# Swapping side chains on a nanobody against a DUF448 protein

The target is a DUF448 domain-containing protein from Candidatus Rokubacteria bacterium.

Target sequence: MKREPRRTCLGCRRARPKQTLVRLVRGRDGVVVTDSRGVVGGRGAWVCPDDPCLARALSRARLTHAFRRPCEASAELAVVVRAVARRGVGAPPCEVSL

Starting nanobody, numbered sequentially like the target: QVQLVESGGGLVQAGGSLRLSCVVSGSVSSNNHMGWYRQAPGKQRELVAAIVLGDITDYVDSVKGRFTISKDNAKKTVYLQMNSLKPEDTADYFCNLFNVYSSRGRVWGQGTQVTVSS

Structure prediction before any mutation:
């Protein structure tokens, strides 16, 4: 029986099964984004998609500490993290069109 | 060049309803999401509702169950249906395109005022 990989949530600081968390990465311009497909190399941070964890995790100070570099995050990042969790890791992206 | 034009605001009594529209002109990237924001006098602009990742909607807790965001791709329009309005919903309402992969390229409309009288 395989052990489930675990990661520490940046918000609550507890180890959780990796599949219950959303991975964050720092992009080239310093903006923190989701890595829902798990394909971006480099340092990642992990967060529960729960409001208390998101409020704690997505602060500039906590992100900067986690990535060891200056970080920016849009005000909408929490919304996208929750959406990624609802769609499921590895699910194909829905087309966004207008 | 992308432009956003909000409409549908006005004066309404508490308990009433309004539907806001946001017409999008120009080309919109698949990496953009749409949100409705509001700003009361002396307050910071806050996200109220969003459509992200195609069709996933999300709302701030104070409007859940009362407000509904939707879109019509053929009309290039995003709507905010606001029901059971309260005086605390009084604000300028703005639609916005946002992209969580870049801090740049955010586009705002002029806004539409909603006033809810008690």
């Amino acid at each position: 029986m395989k052990r489930e990989p675990r990661r520490t949530c940046l918000g609550c600081r507890r180890a959780r099964p990796k599949q219950t968390l959303v991975r964050l990465v720092r992009g080239r311009d310093g903006v923190v984004v989701t890595d829902s497909r798990g394909v971006v190399g480099g340092r990642g941070a992990w967060v529960c998609p729960d409001d208390p964890c998101l409020a704690r995790a997505l602060s500039r100070a906590r992100l900067t500490h986690a990535f060891r570099r200056p970080c920016e995050a849009s005000a909408e990042l929490a919304v996208v993290v929750r959406a990624v969790a609802r769609r499921g890791v590895g699910a194909p992206p829905c087309e966004v069109s207008l | 060049q992308v432009q956003l034009v909000e409409s549908g605001g006005g004066l309404v009594q508490a308990g009433g309803s309004l539907r806001l529209s946001c017409v999008v002109s120009g080309s919109v990237s698949s990496n953009n999401h749409m949100g409705w924001y509001r700003q009361a006098p002396g307050k910071q602009r806050e996200l109220v509702a969003a459509i992200v990742l195609g069709d996933i909607t999300d709302y701030v807790d104070s409007v859940k169950g009362r407000f509904t965001i939707s879109k019509d791709n053929a009309k290039k329009t995003v709507y905010l249906q606001m029901n059971s309005l309260k005086p605390e919903d009084t604000a300028d309402y703005f639609c916005n395109l946002f992209n969580v992969y870049s801090s740049r390229g955010r586009v705002w409309g002029q806004g539409t005022q909603v006033t809810v009288s008690s």

Every structure and binding effect here is a computed prediction, not an experimental measurement.

## H33R, Y101R and S102Y

The binder's H33 (CDR1) grazes target V80, while in CDR3, Y101 rests against target V33 and S102 brushes target D29. Together, these swaps neither help nor hurt predicted binding, so the starting nanobody remains the working design.

R101 forms a salt bridge with target D29, but the pose shifts and framework residues K71 and N73 leave target L98. Gains and losses may cancel.

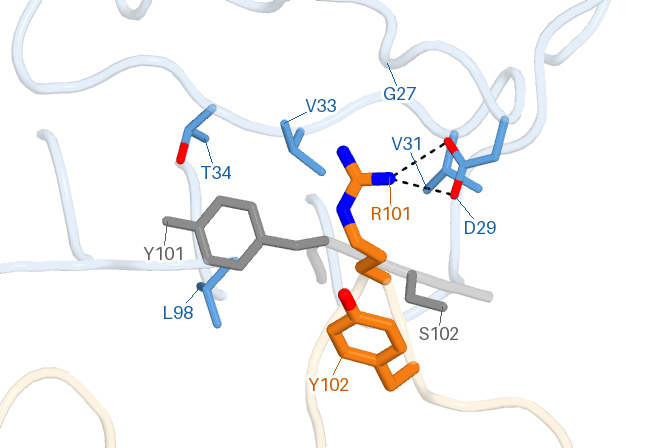
Y101R and S102Y near target D29 and V33, with old side chains in gray, new ones in orange and target residues in blue. Here and below, any dashes link polar atoms that lie close in one sampled model; the discussion ignores those that don't recur across predictions.

## S30T, I56W and F98L

Binder S30 skims target V96, I56 (CDR2) lies against target A83 and R87, and F98 (CDR3) against target E76. This candidate is likely a setback.

No reliable pose emerges. Tryptophan may be too bulky or leucine too small, but neither is tested alone.

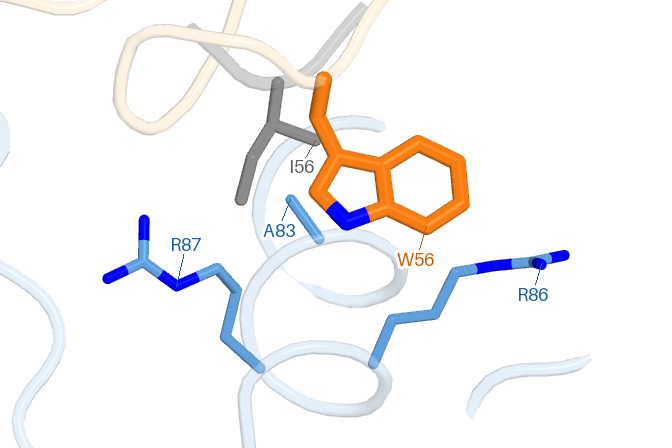
I56W beside target A83, R86 and R87.

## S30A, A50L and S102T

Binder S30, A50 and S102 lightly touch target V96, V79 and D29, respectively. The prediction here is weaker binding than the working design.

L50 now presses against target E76 and V79, while the other two stay peripheral. The contacts don't explain the decline.

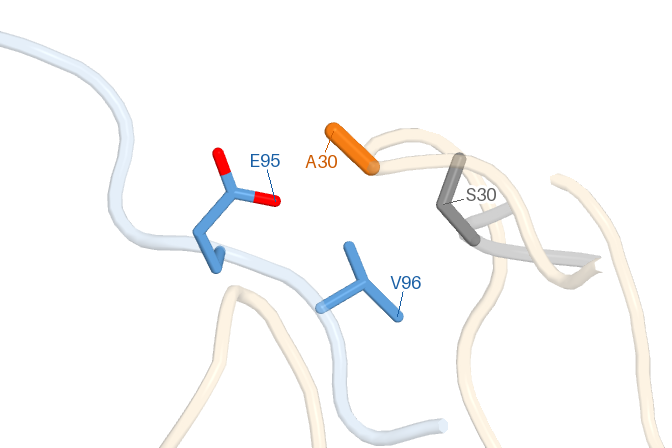
S30A beside target E95 and V96.

## M34L

In CDR1, M34 sits against the target's last residue, L98. The swap leaves the nanobody a much stronger predicted binder and enters the working design.

L34 keeps that contact, while binder V24 gains target L98 and binder V52 gains target V80. The shorter, less flexible leucine may let the surrounding hydrophobic surfaces fit together better.

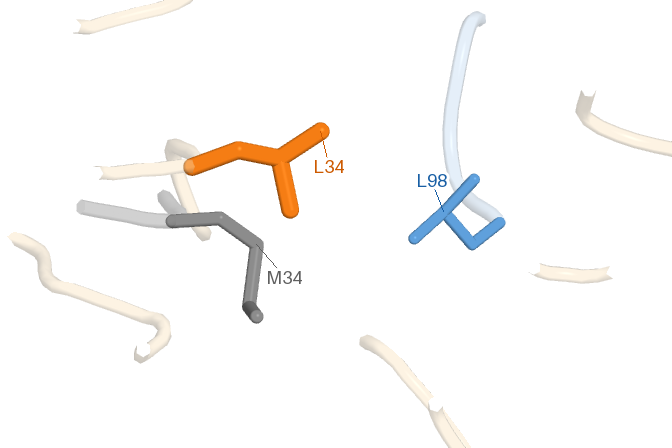
M34L beside target L98.

## V28T

The binder's V28, in CDR1, brushes target S97 and L98. Threonine neither helps nor hurts computed binding and is not kept.

T28 still grazes target L98, though binder K71 loses it. The similar shapes of valine and threonine probably make the exchange easy.

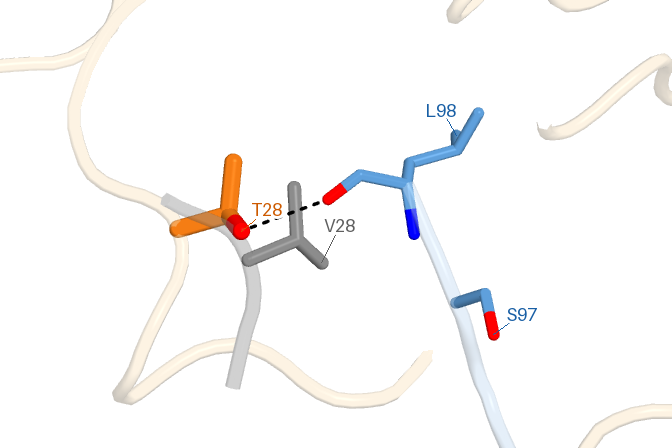
V28T beside target S97 and L98.

## D55I, F98L and R106K

Binder D55 (CDR2) skims target C94. In CDR3, F98 leans on target E76 and R106 forms a salt bridge with it. These swaps are likely a major setback.

No dependable pose appears, as in the earlier F98L candidate. Changing two partners of target E76 at once may be costly, though D55I could also contribute.

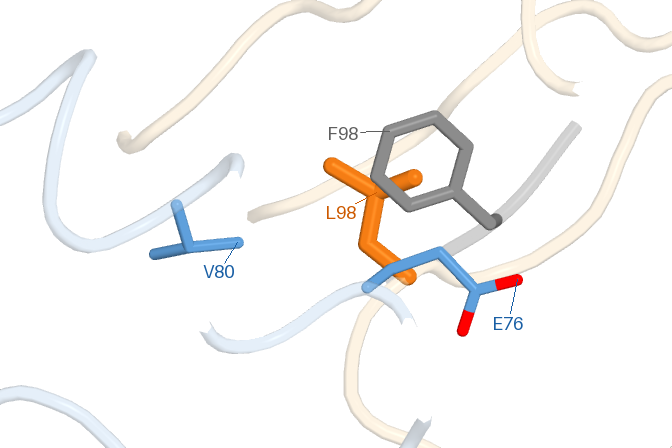
F98L beside target E76 and V80.

## V28T, T57K and R104S

Binder V28 brushes the target's tail, T57 makes a backbone hydrogen bond with target R86, and R104 pairs with target E72. Predicted binding is about unchanged, and the working design stands.

Both of those polar links disappear. New hydrogen bonds, from binder N32 to target S97 and binder N73 to target E95, may compensate.

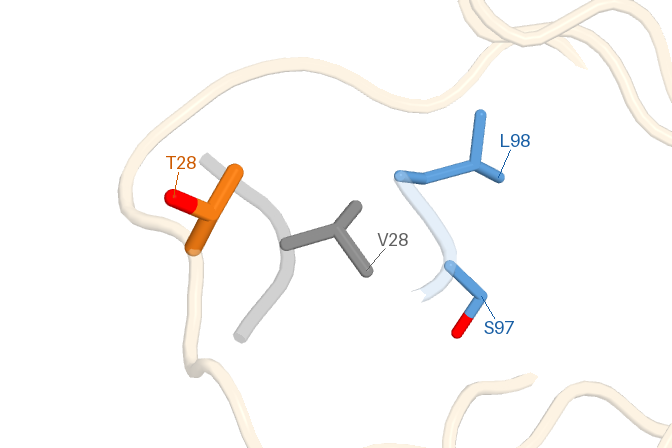
V28T beside target S97 and L98.

## D55Y

Binder D55 has only a glancing contact with target C94. Tyrosine leaves the nanobody a weaker predicted binder.

Y55 merely grazes target R87. Binder V28 gains target L98, but V24 loses it, and binder L53 leaves target V84. The large ring may unsettle CDR2 while offering little in return.

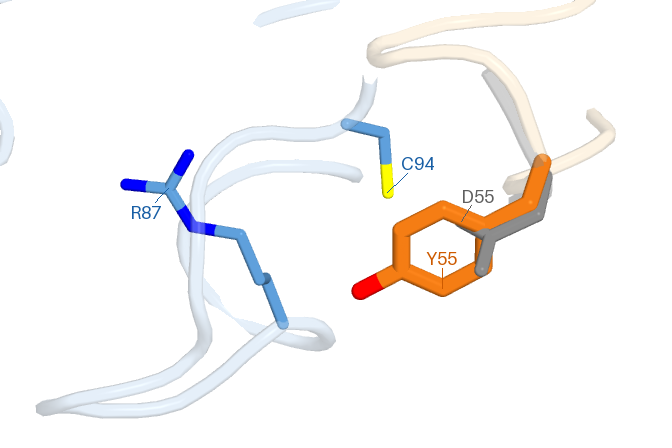
D55Y near target R87 and C94.

## V28T, S30N and S103E

Binder V28 and S30 brush the target's tail around S97, while S103 (CDR3) has no lasting contact. The combination helps predicted binding, and all three swaps join the working design.

T28 hydrogen-bonds to the backbone of target L98, and binder V100 gains target S74. However, E103 sits near the like-charged target E76, which binder Y37 no longer rests against. Since V28T alone was neutral, its new bond may depend on the accompanying swaps.

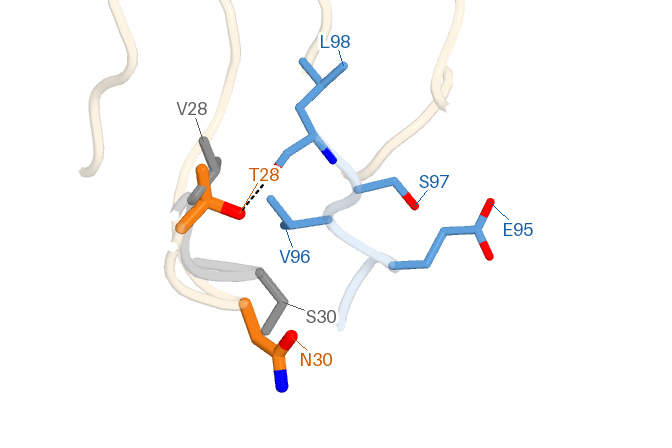
V28T and S30N along target E95, V96, S97 and L98.

## D55Y on the updated design

Binder D55 now forms a salt bridge with target R87. The swap is likely a setback.

Y55 only skims target R87 and P92, and binder L53 loses its backbone hydrogen bond with target R87. Losing the charge probably matters, but tyrosine also hurt without that bridge, suggesting a poor fit too.

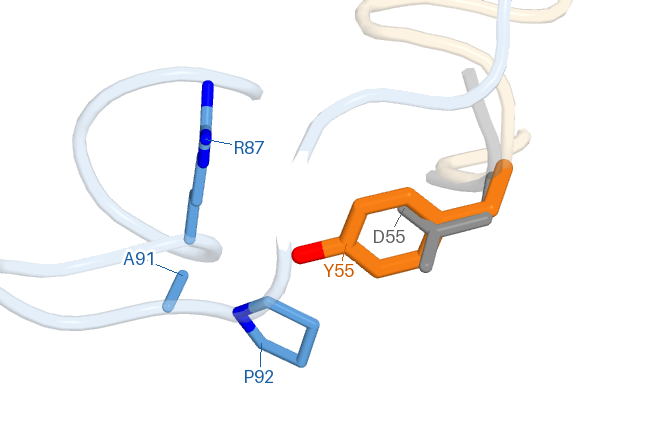
D55Y near target R87, A91 and P92.

## D55Y, D58E and S102D

Binder D55 pairs with target R87, D58 touches target V79 and pairs with target R82, and S102 has no stable partner. The prediction is far weaker binding than the working design.

The pose is too uncertain to read. D55Y already hurts alone, and lengthening a second CDR2 acid may compound the damage.

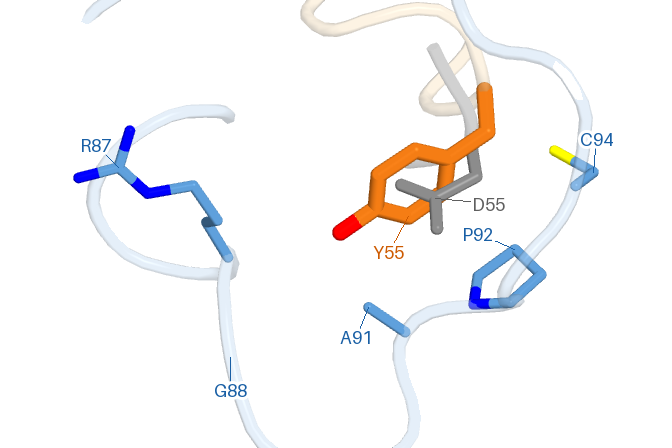
D55Y near target R87, P92 and C94.

## H33F, D55Y and R104S

Binder H33 grazes target V80, D55 pairs with target R87, and R104 now lacks a steady partner. This candidate comes out a weaker predicted binder.

F33 settles against target E76, V79 and V80. But Y55 trades the salt bridge for contact with target P92, and binder L53 again loses its hydrogen bond. D55Y may be masking a useful swap.

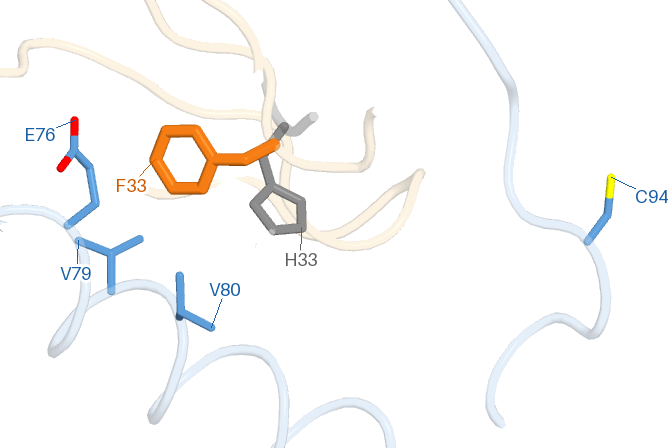
H33F beside target E76, V79 and V80.

## I56T

Binder I56 lies across target A83, R86 and R87. Threonine hurts predicted binding.

T56 reaches only A83, and a new salt bridge from binder D58 to target R86 doesn't make up the difference. Isoleucine probably suits the greasy stems of those arginines better than a short, polar side chain does.

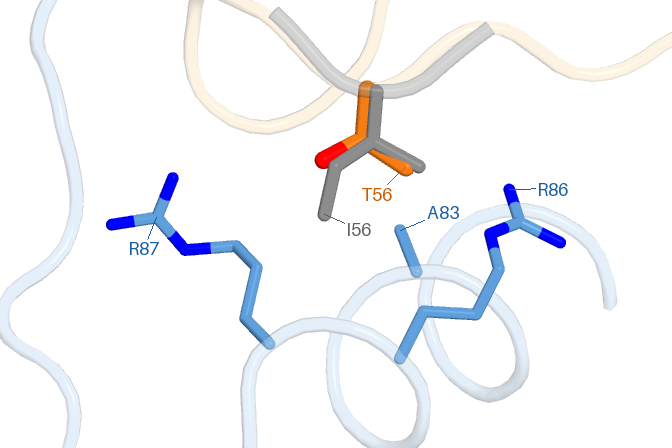
I56T beside target A83, R86 and R87.

## H33F, V100I and S102D

Binder H33 brushes target V80, V100 touches target V33, S74, L77 and V80, and S102 has no lasting contact. This set is likely an improvement, and it becomes the working design.

F33 covers target E76, V79 and V80, while I100 meets target T34 and V80. Binder Y101 moves from target V33 to T34 and hydrogen-bonds with target S36. D102 finds no steady partner. Better hydrophobic filling around target V80 is a plausible reason, though no swap is isolated.

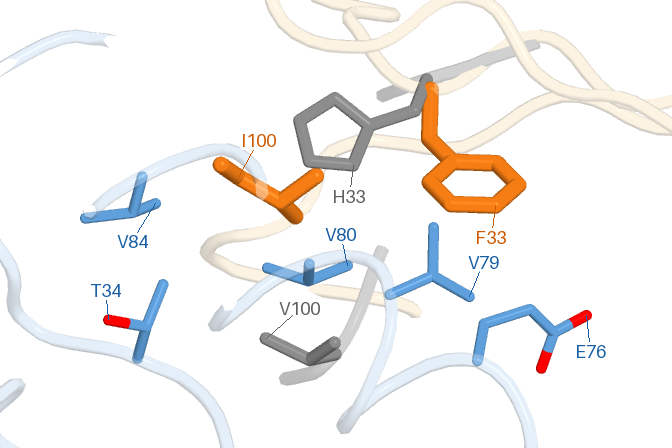
V100I and H33F near target T34, E76, V79 and V80, with the old binder laid onto the new pose.

## L53G, I100V and E103S

Binder L53 touches target V84 and R87, with a backbone hydrogen bond to the latter. I100 meets target T34 and V80, and E103 touches target V33 and hydrogen-bonds with target S74. Predicted binding weakens relative to the working design.

G53 makes only glancing contacts, V100 keeps just V80, and S103 has no stable partner. Binder Y101 also loses target T34 and S36. New CDR1 hydrogen bonds to the target's tail apparently cannot offset these losses.

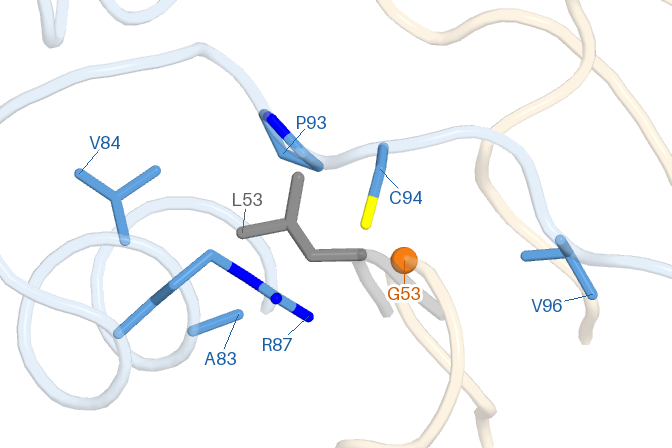
L53G near target V84, R87 and C94.

## L34M, D58E and I100V

Binder L34 rests against target L98, D58 against target V79 while pairing with target R82, and I100 against target T34 and V80. These swaps leave a weaker predicted binder and are dropped.

M34 and E58 keep their partners, but V100 loses target T34. Binder I56 slips off target R87, and binder T57 and Y101 lose their hydrogen bonds. Reversing the helpful M34L probably contributes.

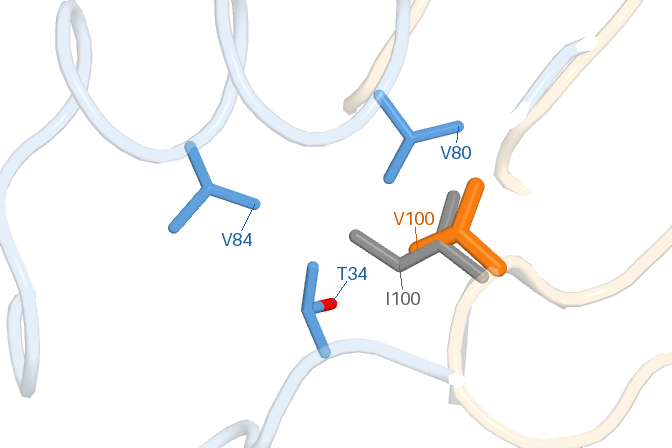
I100V near target T34, V80 and V84.

## What this target wants

The best design carries V28T, S30N, H33F, M34L, V100I, S102D and S103E. Its modelled interface is confident, and its predicted binding is far better than at the start.

Final sequence: QVQLVESGGGLVQAGGSLRLSCVVSGSTSNNNFLGWYRQAPGKQRELVAAIVLGDITDYVDSVKGRFTISKDNAKKTVYLQMNSLKPEDTADYFCNLFNIYDERGRVWGQGTQVTVSS

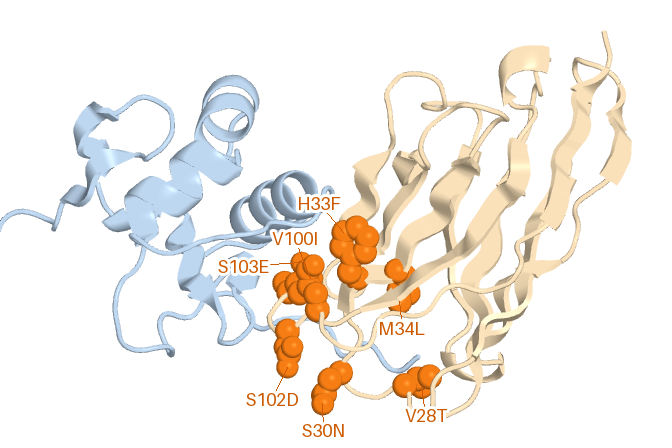
The whole final complex, with the target in pale blue, the binder in pale orange and changed side chains as orange spheres.

The predictions favor hydrophobic cover along the target helix from E76 to R87: binder F33 over V79 and V80, binder I100 against V80, and binder L53 and I56 against A83, V84 and the arginine stems. At the target's terminal L98, leucine at binder position 34 beats methionine, the clearest gain from a single swap.

Charged and polar partners complete the modelled interface. Binder D55 and D58 pair with target R87 and R82, while binder Y37, F98 and R106 surround target E76. Binder Y101 and E103 hydrogen-bond with target S36 and S74.

The predictions argue against tyrosine at binder position 55 and threonine at 56. F98L, D58E and I100V also look risky, although each was tried only alongside other swaps.